The binder covers a patch of strand and neighbouring loops on its target, a MoaD/ThiS family protein from Candidatus Yanofskybacteria.

Target sequence: METEKPKDRNPSTKELEHTVTIGGKPEKVSLEPGARLSDLLKKFLKTHPGLNLAGHSILLNSRLINHHEGELKENPILVQPSTVTIAPRLSGG

Starting binder, an 84-residue minibinder: SAQDLRNAIELFGVMVYLLGENPNGELIPDPETVRNNAEIVRRADEAFKVYLRFPKRSLERRYGEPIAERVAKRIDAALRVLDQ

Predicted complex (target, then binder):
Amino acid sequence: METEKPKDRNPSTKELEHTVTIGGKPEKVSLEPGARLSDLLKKFLKTHPGLNLAGHSILLNSRLINHHEGELKENPILVQPSTVTIAPRLSGG
Amino acid sequence: SAQDLRNAIELFGVMVYLLGENPNGELIPDPETVRNNAEIVRRADEAFKVYLRFPKRSLERRYGEPIAERVAKRIDAALRVLDQ
């Protein structure tokens, strides 16, 4: 009798649902608590294989995250549902 | 610091990209777009204060042209939308 509703409960570790926005298009990405920004970006990039972060600005909750050629200089743990914005760098052409 | 200046300029570029630009280089803000990016606009305004702490001659040497007037106009236009 119980087998019909095991999915009504979340039997696994609770995931956090994050949002990654690029080109004005938000996409949801879920990760377990304790994942870092780099983990979020890695998972996002698997569905966006043509995206090269080296030419993009990265914002976490509207704060700029510095990186060098895609290597993050800050790699915080995402302890709450977070918003990441990816925007092409416009300077230098 | 020089890093603070680079961060400010990068954030200005993000603001320009997200809010768009008309063909004449003037910001004509779509109110919904500005409101959806309000936090980025406010952070760009804070970064502009850091930018202004650098001597103008040093900035011209590094970046070739005065950026301040164009950035200020875009920030002011966006802030006016947020105040509506």
């Amino acid at each position: 009798m119980e087998t019909e509703k095991p999915k009504d409960r979340n039997p696994s570790t609770k995931e956090l649902e994050h949002t990654v926005t690029i080109g004005g298009k938000p996409e949801k990405v879920s990760l377990e608590p304790g994942a870092r920004l780099s983990d979020l970006l890695k998972k996002f990039l698997k569905t966006h294989p043509g995206l090269n972060l080296a030419g993009h600005s990265i914002l976490l909750n509207s704060r700029l995250i510095n990186h060098h050629e895609g290597e993050l200089k800050e790699n915080p743990i995402l302890v709450q549902p977070s918003t990441v914005t990816i925007a092409p760098r416009l300077s230098g052409g | 610091s020089a890093q603070d200046l680079r961060n400010a300029i990068e954030l200005f570029g993000v603001m320009v990209y997200l809010l768009g630009e008309n063909p004449n280089g003037e910001l004509i803000p779509d109110p919904e777009t500005v409101r959806n990016n309000a936090e980025i606009v406010r952070r760009a305004d804070e970064a502009f204060k850091v930018y202004l702490r650098f001597p103008k001659r040093s900035l011209e040497r590094r970046y070739g042209e005065p950026i301040a007037e164009r950035v200020a106009k875009r920030i002011d236009a966006a802030l006016r939308v947020l105040d509506q």

The target's strands present Ser57, Leu59, Thr85, Ala87 and Pro88, and its loops add Ser62, Leu64, Arg89 and Leu90. The binder meets them with its first two helices. Every structure, gain and loss described here is computed, not measured. Substitutions are always in the binder, and each variant is made from the reference, the best design so far.

## Variant 1

Does binding survive Gln3 to Lys, Glu10 to Ile and Glu39 to Met intact? No, it is predicted to weaken greatly, with no reliable pose. On helix 1, Glu10 hydrogen-bonds to the target's Ser57 and forms a salt bridge with Arg89. Isoleucine can do neither, a plausible cause, though the other substitutions may contribute.

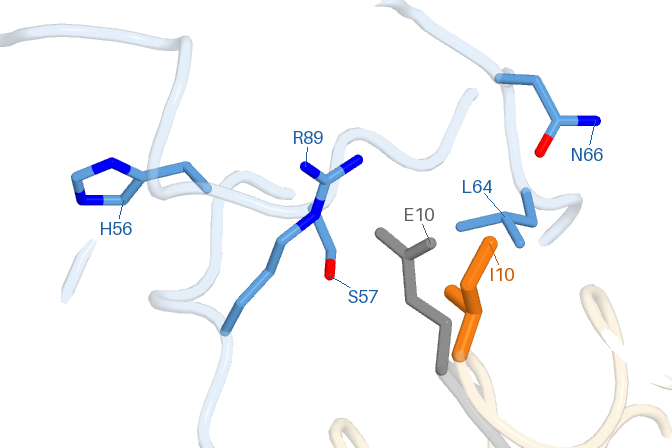
Glu10 to Ile, overlaid on the reference pose near Ser57 and Arg89, with the old side chain gray, the new one orange and target residues blue. In every panel, a dashed line is a polar contact in that particular model; the discussion ignores those that don't recur across predictions.

## Variant 2

Does the variant with Tyr17 to Val and Glu39 to Asp outperform the reference? No, it is predicted to bind far worse and finds no convincing placement. Tyr17 rests on the target's Ala87 and Pro88, and Glu39, on helix 2, against Ser62. Shortening both may sacrifice packing here.

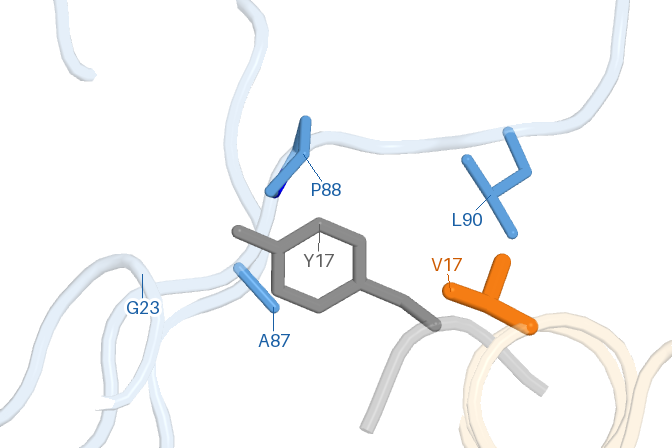
Tyr17 to Val, overlaid on the reference pose near Ala87 and Pro88.

## Variant 3

With Asn7 to Gln, Glu10 to Tyr, Gly13 to Ala and Glu39 to Arg, does the binder hold the target more tightly? No; predicted binding is much weaker, and the pose is uncertain. Asn7 and Glu10 both lie against the target's Leu64. Enlarging them may crowd it, and tyrosine lacks the charge to pair with Arg89.

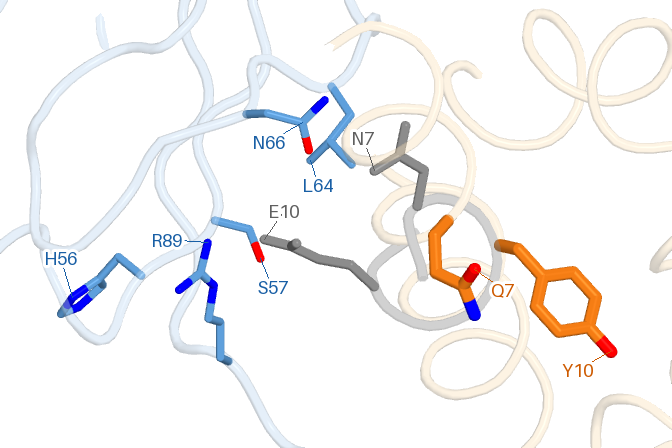
Glu10 to Tyr and Asn7 to Gln, overlaid on the reference pose near Leu64 and Arg89.

## Variant 4

How does the variant with Glu10 to Arg, Leu11 to Phe, Val14 to Lys and Tyr17 to Phe bind? In the prediction, far more weakly than the reference, without a settled pose. Arg10 would face the target's like-charged Arg89, while Lys14 would bring charge to the nonpolar Leu59 and Ala87 that valine covers. Either could be costly.

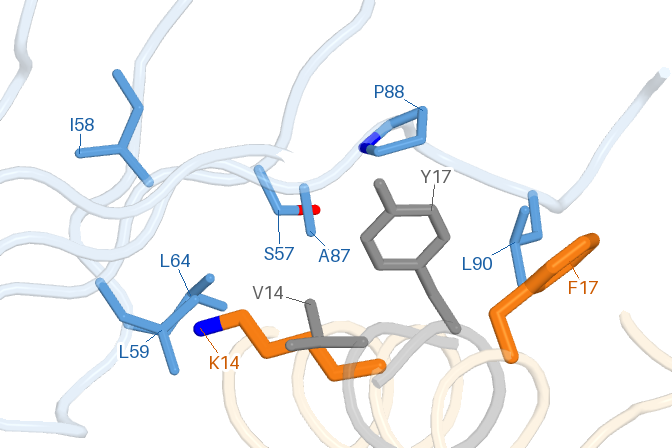
Tyr17 to Phe and Val14 to Lys, overlaid on the reference pose near Leu59, Ala87 and Pro88.

## Variant 5

Does binding survive Glu10 to Gln, Leu11 to Glu and Ile40 to Leu intact? No, a large loss is predicted, and no pose is dependable. Glutamine can hydrogen-bond but cannot keep the salt bridge. Glu11 also puts charge near the target's Leu59, and Leu40 reshapes a side chain that lies on Leu59 and Ser62.

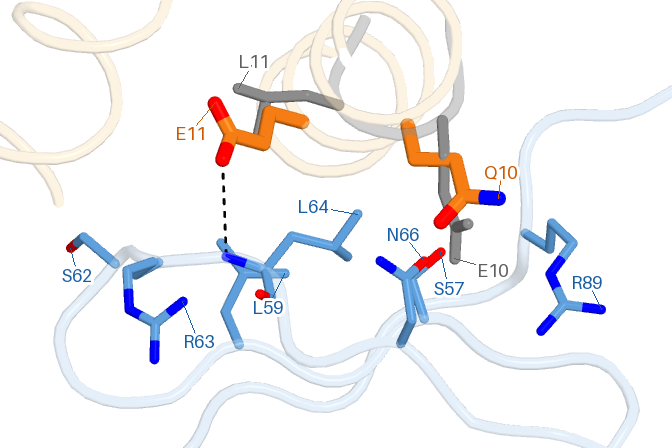
Glu10 to Gln and Leu11 to Glu near Ser57, Leu59 and Arg89.

## Variant 6

Does the variant with Tyr17 to Phe, Leu18 to Asn and Glu39 to Thr outperform the reference? No, its computed binding is weaker and its placement unclear. Phenylalanine keeps the ring, but polar asparagine may poorly replace Leu18 against the target's Thr85. Threonine also shortens the reach toward Ser62.

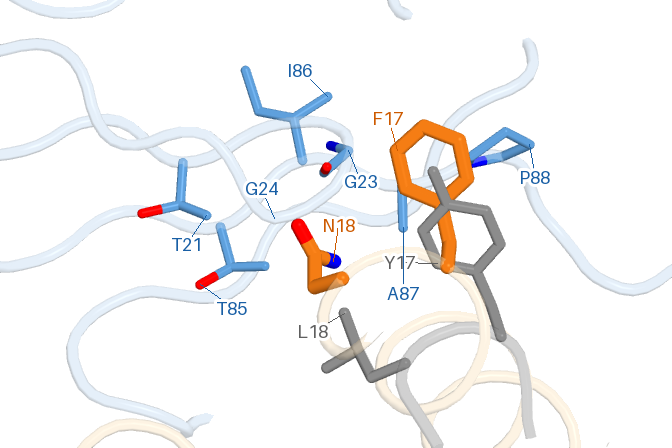
Tyr17 to Phe and Leu18 to Asn near Thr85, Ala87 and Pro88.

## Variant 7

With Gln3 to Ala, Asn7 to Phe, Glu10 to Val and Arg43 to Lys, is binding tighter? No; it is expected to be weaker, and the pose is unresolved. Valine forfeits Glu10's polar contacts. On helix 2, lysine keeps Arg43's charge but may not reproduce its hydrogen bond to the backbone of the target's Ser62.

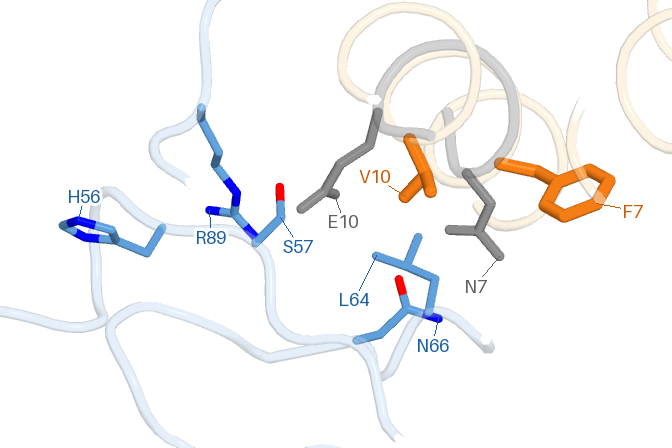
Glu10 to Val and Asn7 to Phe, overlaid on the reference pose near Ser57, Leu64 and Arg89.

## Variant 8

How does the variant with Glu10 to Arg, Val16 to Leu, Glu39 to Asp and Arg43 to Tyr bind? Much more weakly than the reference, by prediction, with no trustworthy pose. It replaces the binder's partners for Arg89 and the Ser62 backbone together, probably unsettling both helices. It also enlarges the side chain against the target's Leu90.

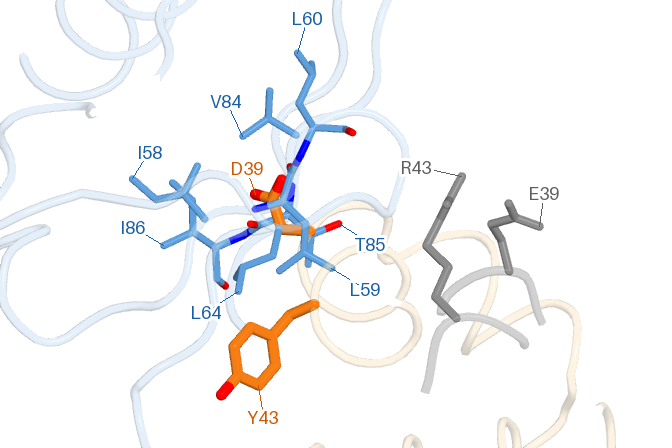
Arg43 to Tyr and Glu39 to Asp, overlaid on the reference pose near Leu59, Leu64 and Thr85.

## Variant 9

Does binding survive Phe12 to Leu, Gly20 to Pro, Ile28 to Pro and Glu39 to Asp intact? Yes, and it is predicted to improve, making this the reference. The contacts do not explain why: Asp39 only grazes the target's Ser62, and the other positions make no lasting contact. Both prolines fall in loops, which they may stiffen.

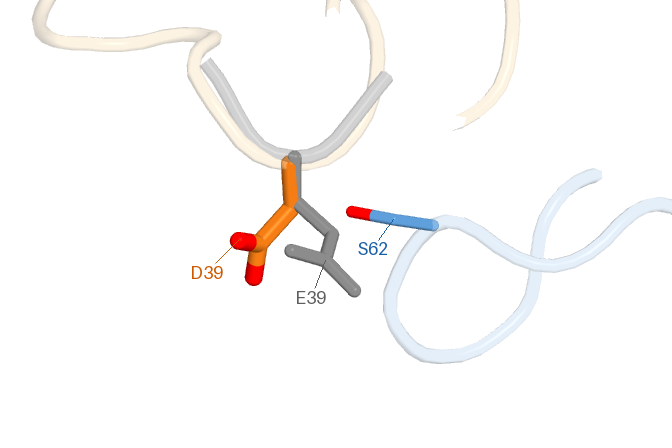
Glu39 to Asp beside Ser62.

## Variant 10

Does the variant with Asn7 to Asp, Leu11 to Ile, Asp39 to Gly and Arg43 to Leu outperform the reference? No, it underperforms in predicted binding. Asp7 and Ile11 lie on the target's Leu64, and Tyr17 and Ile40 gain contacts with Gly23 and Thr85. Leu43 ends a like-charge approach to the target's Arg63 but loses both the packing there and the Ser62 hydrogen bond, which may outweigh those gains.

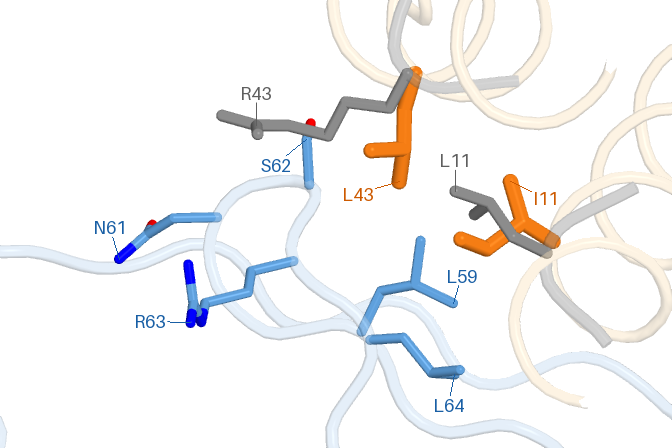
Arg43 to Leu and Leu11 to Ile near Ser62, Arg63 and Leu64.

## Variant 11

With Asp39 to Glu, Ile67 to Val and Val71 to Gly, is binding tighter? Yes, it is predicted to be much tighter, and this becomes the reference. Glu39 again reaches the target's Ser62, Leu18 regains Thr85, and Val67 brings helix 3 against Leu90. Gly71 makes no steady contact. Smaller side chains may let helix 3 settle differently, but no substitution can be credited alone.

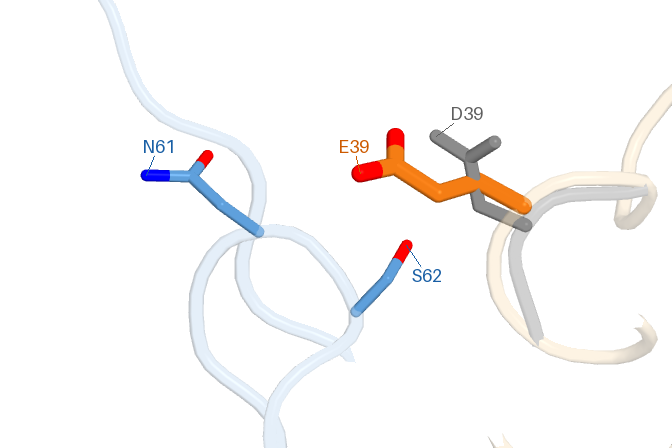
Asp39 to Glu beside Asn61 and Ser62.

## Variant 12

How does the variant with Tyr17 to Val and Glu39 to Asp bind? More tightly than the reference, as modelled, so it is carried forward. Tyr17's contact with the target's Ala87 and hydrogen bond to the Gly23 backbone disappear, while Val17 nestles against nonpolar Pro88 and Leu90. Val14 also leaves Ala87, and Asp39 just brushes Ser62.

The same pair fared badly in variant 2. Its value therefore depends on the intervening substitutions, perhaps including Val67 beside Leu90.

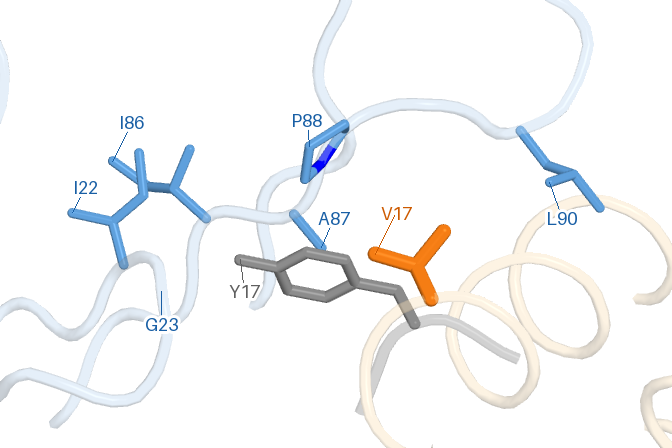
Tyr17 to Val near Gly23, Pro88 and Leu90.

## Variant 13

Does binding survive Leu18 to Met and Arg43 to Phe intact? No, predicted binding falls sharply and the binder shifts. Phe43 has no steady target contact where arginine held Ser62 and Arg63, and Ile40 also leaves Ser62. Met18 only skims Thr85 and Ala87. Losing the backbone hydrogen bond may help release helix 2.

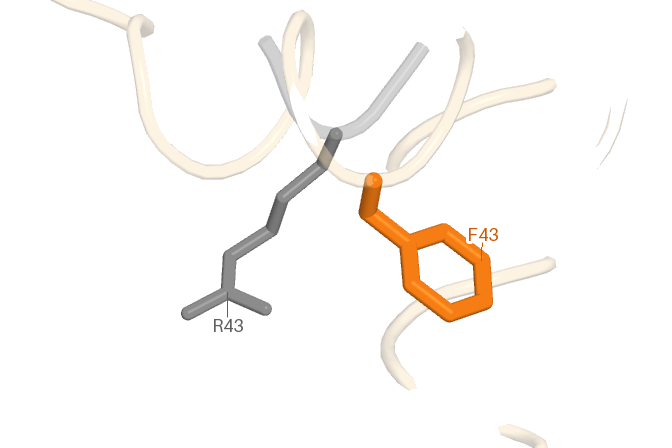
Arg43 to Phe, with the old binder overlaid on the new pose and no target residue close enough to draw.

## Variant 14

Does the variant with Glu10 to Asp, Val17 to Ile and Arg70 to Glu outperform the reference? No, it is computed to bind far worse, without a credible pose. Aspartate keeps the charge but may be too short to link the target's Ser57 and Arg89. Added bulk at 17 and reversed charge at 70, both near Leu90, could also matter.

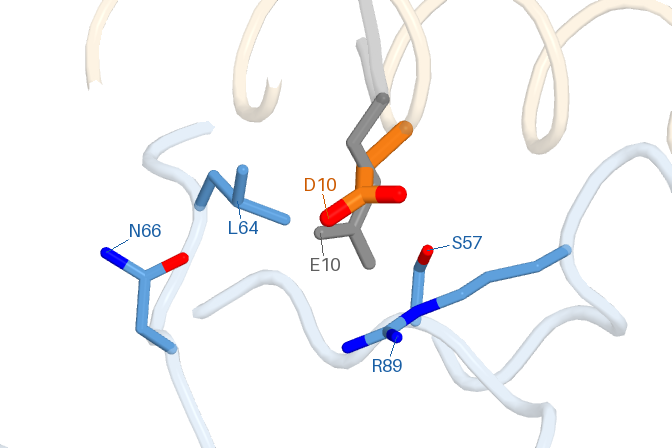
Glu10 to Asp near Ser57 and Arg89.

## Variant 15

With Asn7 to Tyr, Val14 to Asn and Val16 to Leu, is binding tighter? No; it is predicted to be far weaker, and the placement is doubtful. Asn14 offers a polar amide to the target's greasy Leu59, while the larger residues at 7 and 16 may crowd Leu64 and Leu90.

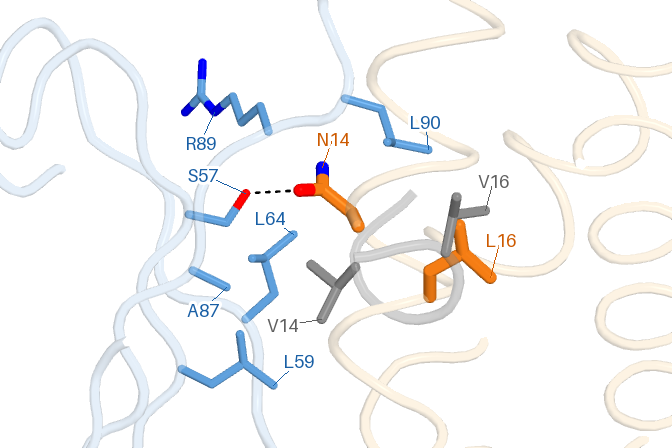
Val14 to Asn and Val16 to Leu near Leu59 and Leu90.

## Variant 16

How does the variant with Asn7 to Leu and Val17 to Ile bind? It is predicted to bind more weakly than the reference. Leu7 adds the target's Asn66 to its Leu64 contact, Ile17 adds Ala87, and Glu10 now packs against Arg89, while Ile40 loses Thr85. These contacts do not clearly explain the decline.

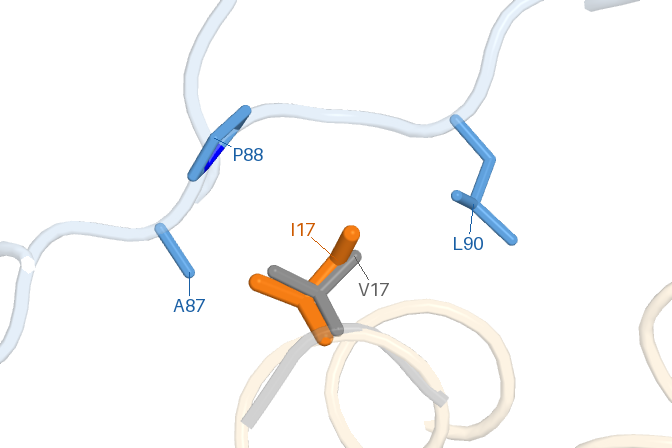
Val17 to Ile near Ala87, Pro88 and Leu90.

## What the target wants

The best design is variant 12, predicted to bind far better than the start through a confidently modelled interface. It carries Phe12 to Leu, Tyr17 to Val, Gly20 to Pro, Ile28 to Pro, Glu39 to Asp, Ile67 to Val and Val71 to Gly.

Final sequence: SAQDLRNAIELLGVMVVLLPENPNGELPPDPETVRNNADIVRRADEAFKVYLRFPKRSLERRYGEPVAERGAKRIDAALRVLDQ

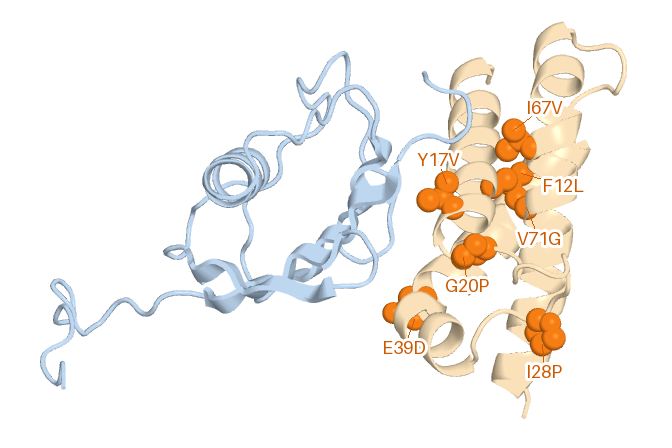
The final complex, with the target pale blue, the binder pale orange and side chains that differ from the start as orange spheres.

The predictions favor two polar anchors on the binder: glutamate at 10 for the target's Ser57 and Arg89, and arginine at 43 for the Ser62 backbone. Every variant replacing either fares worse, though always with other substitutions present.

Around them, the predictions favor aliphatic side chains: Val14 and Ile40 on the target's Leu59, Leu18 and Ile40 on Thr85, and Val16, Val17 and Val67 around Leu90, with Val17 also covering Pro88. Valine at 17 is favored only alongside the other retained changes. Asn7 suits Leu64, and position 39 accepts either acidic residue, depending on context. The predictions discourage shortening, neutralizing or reversing the acid at 10, hydrophobic replacements at 43, polar residues at 14 or 18, and extra bulk at 7 or 16.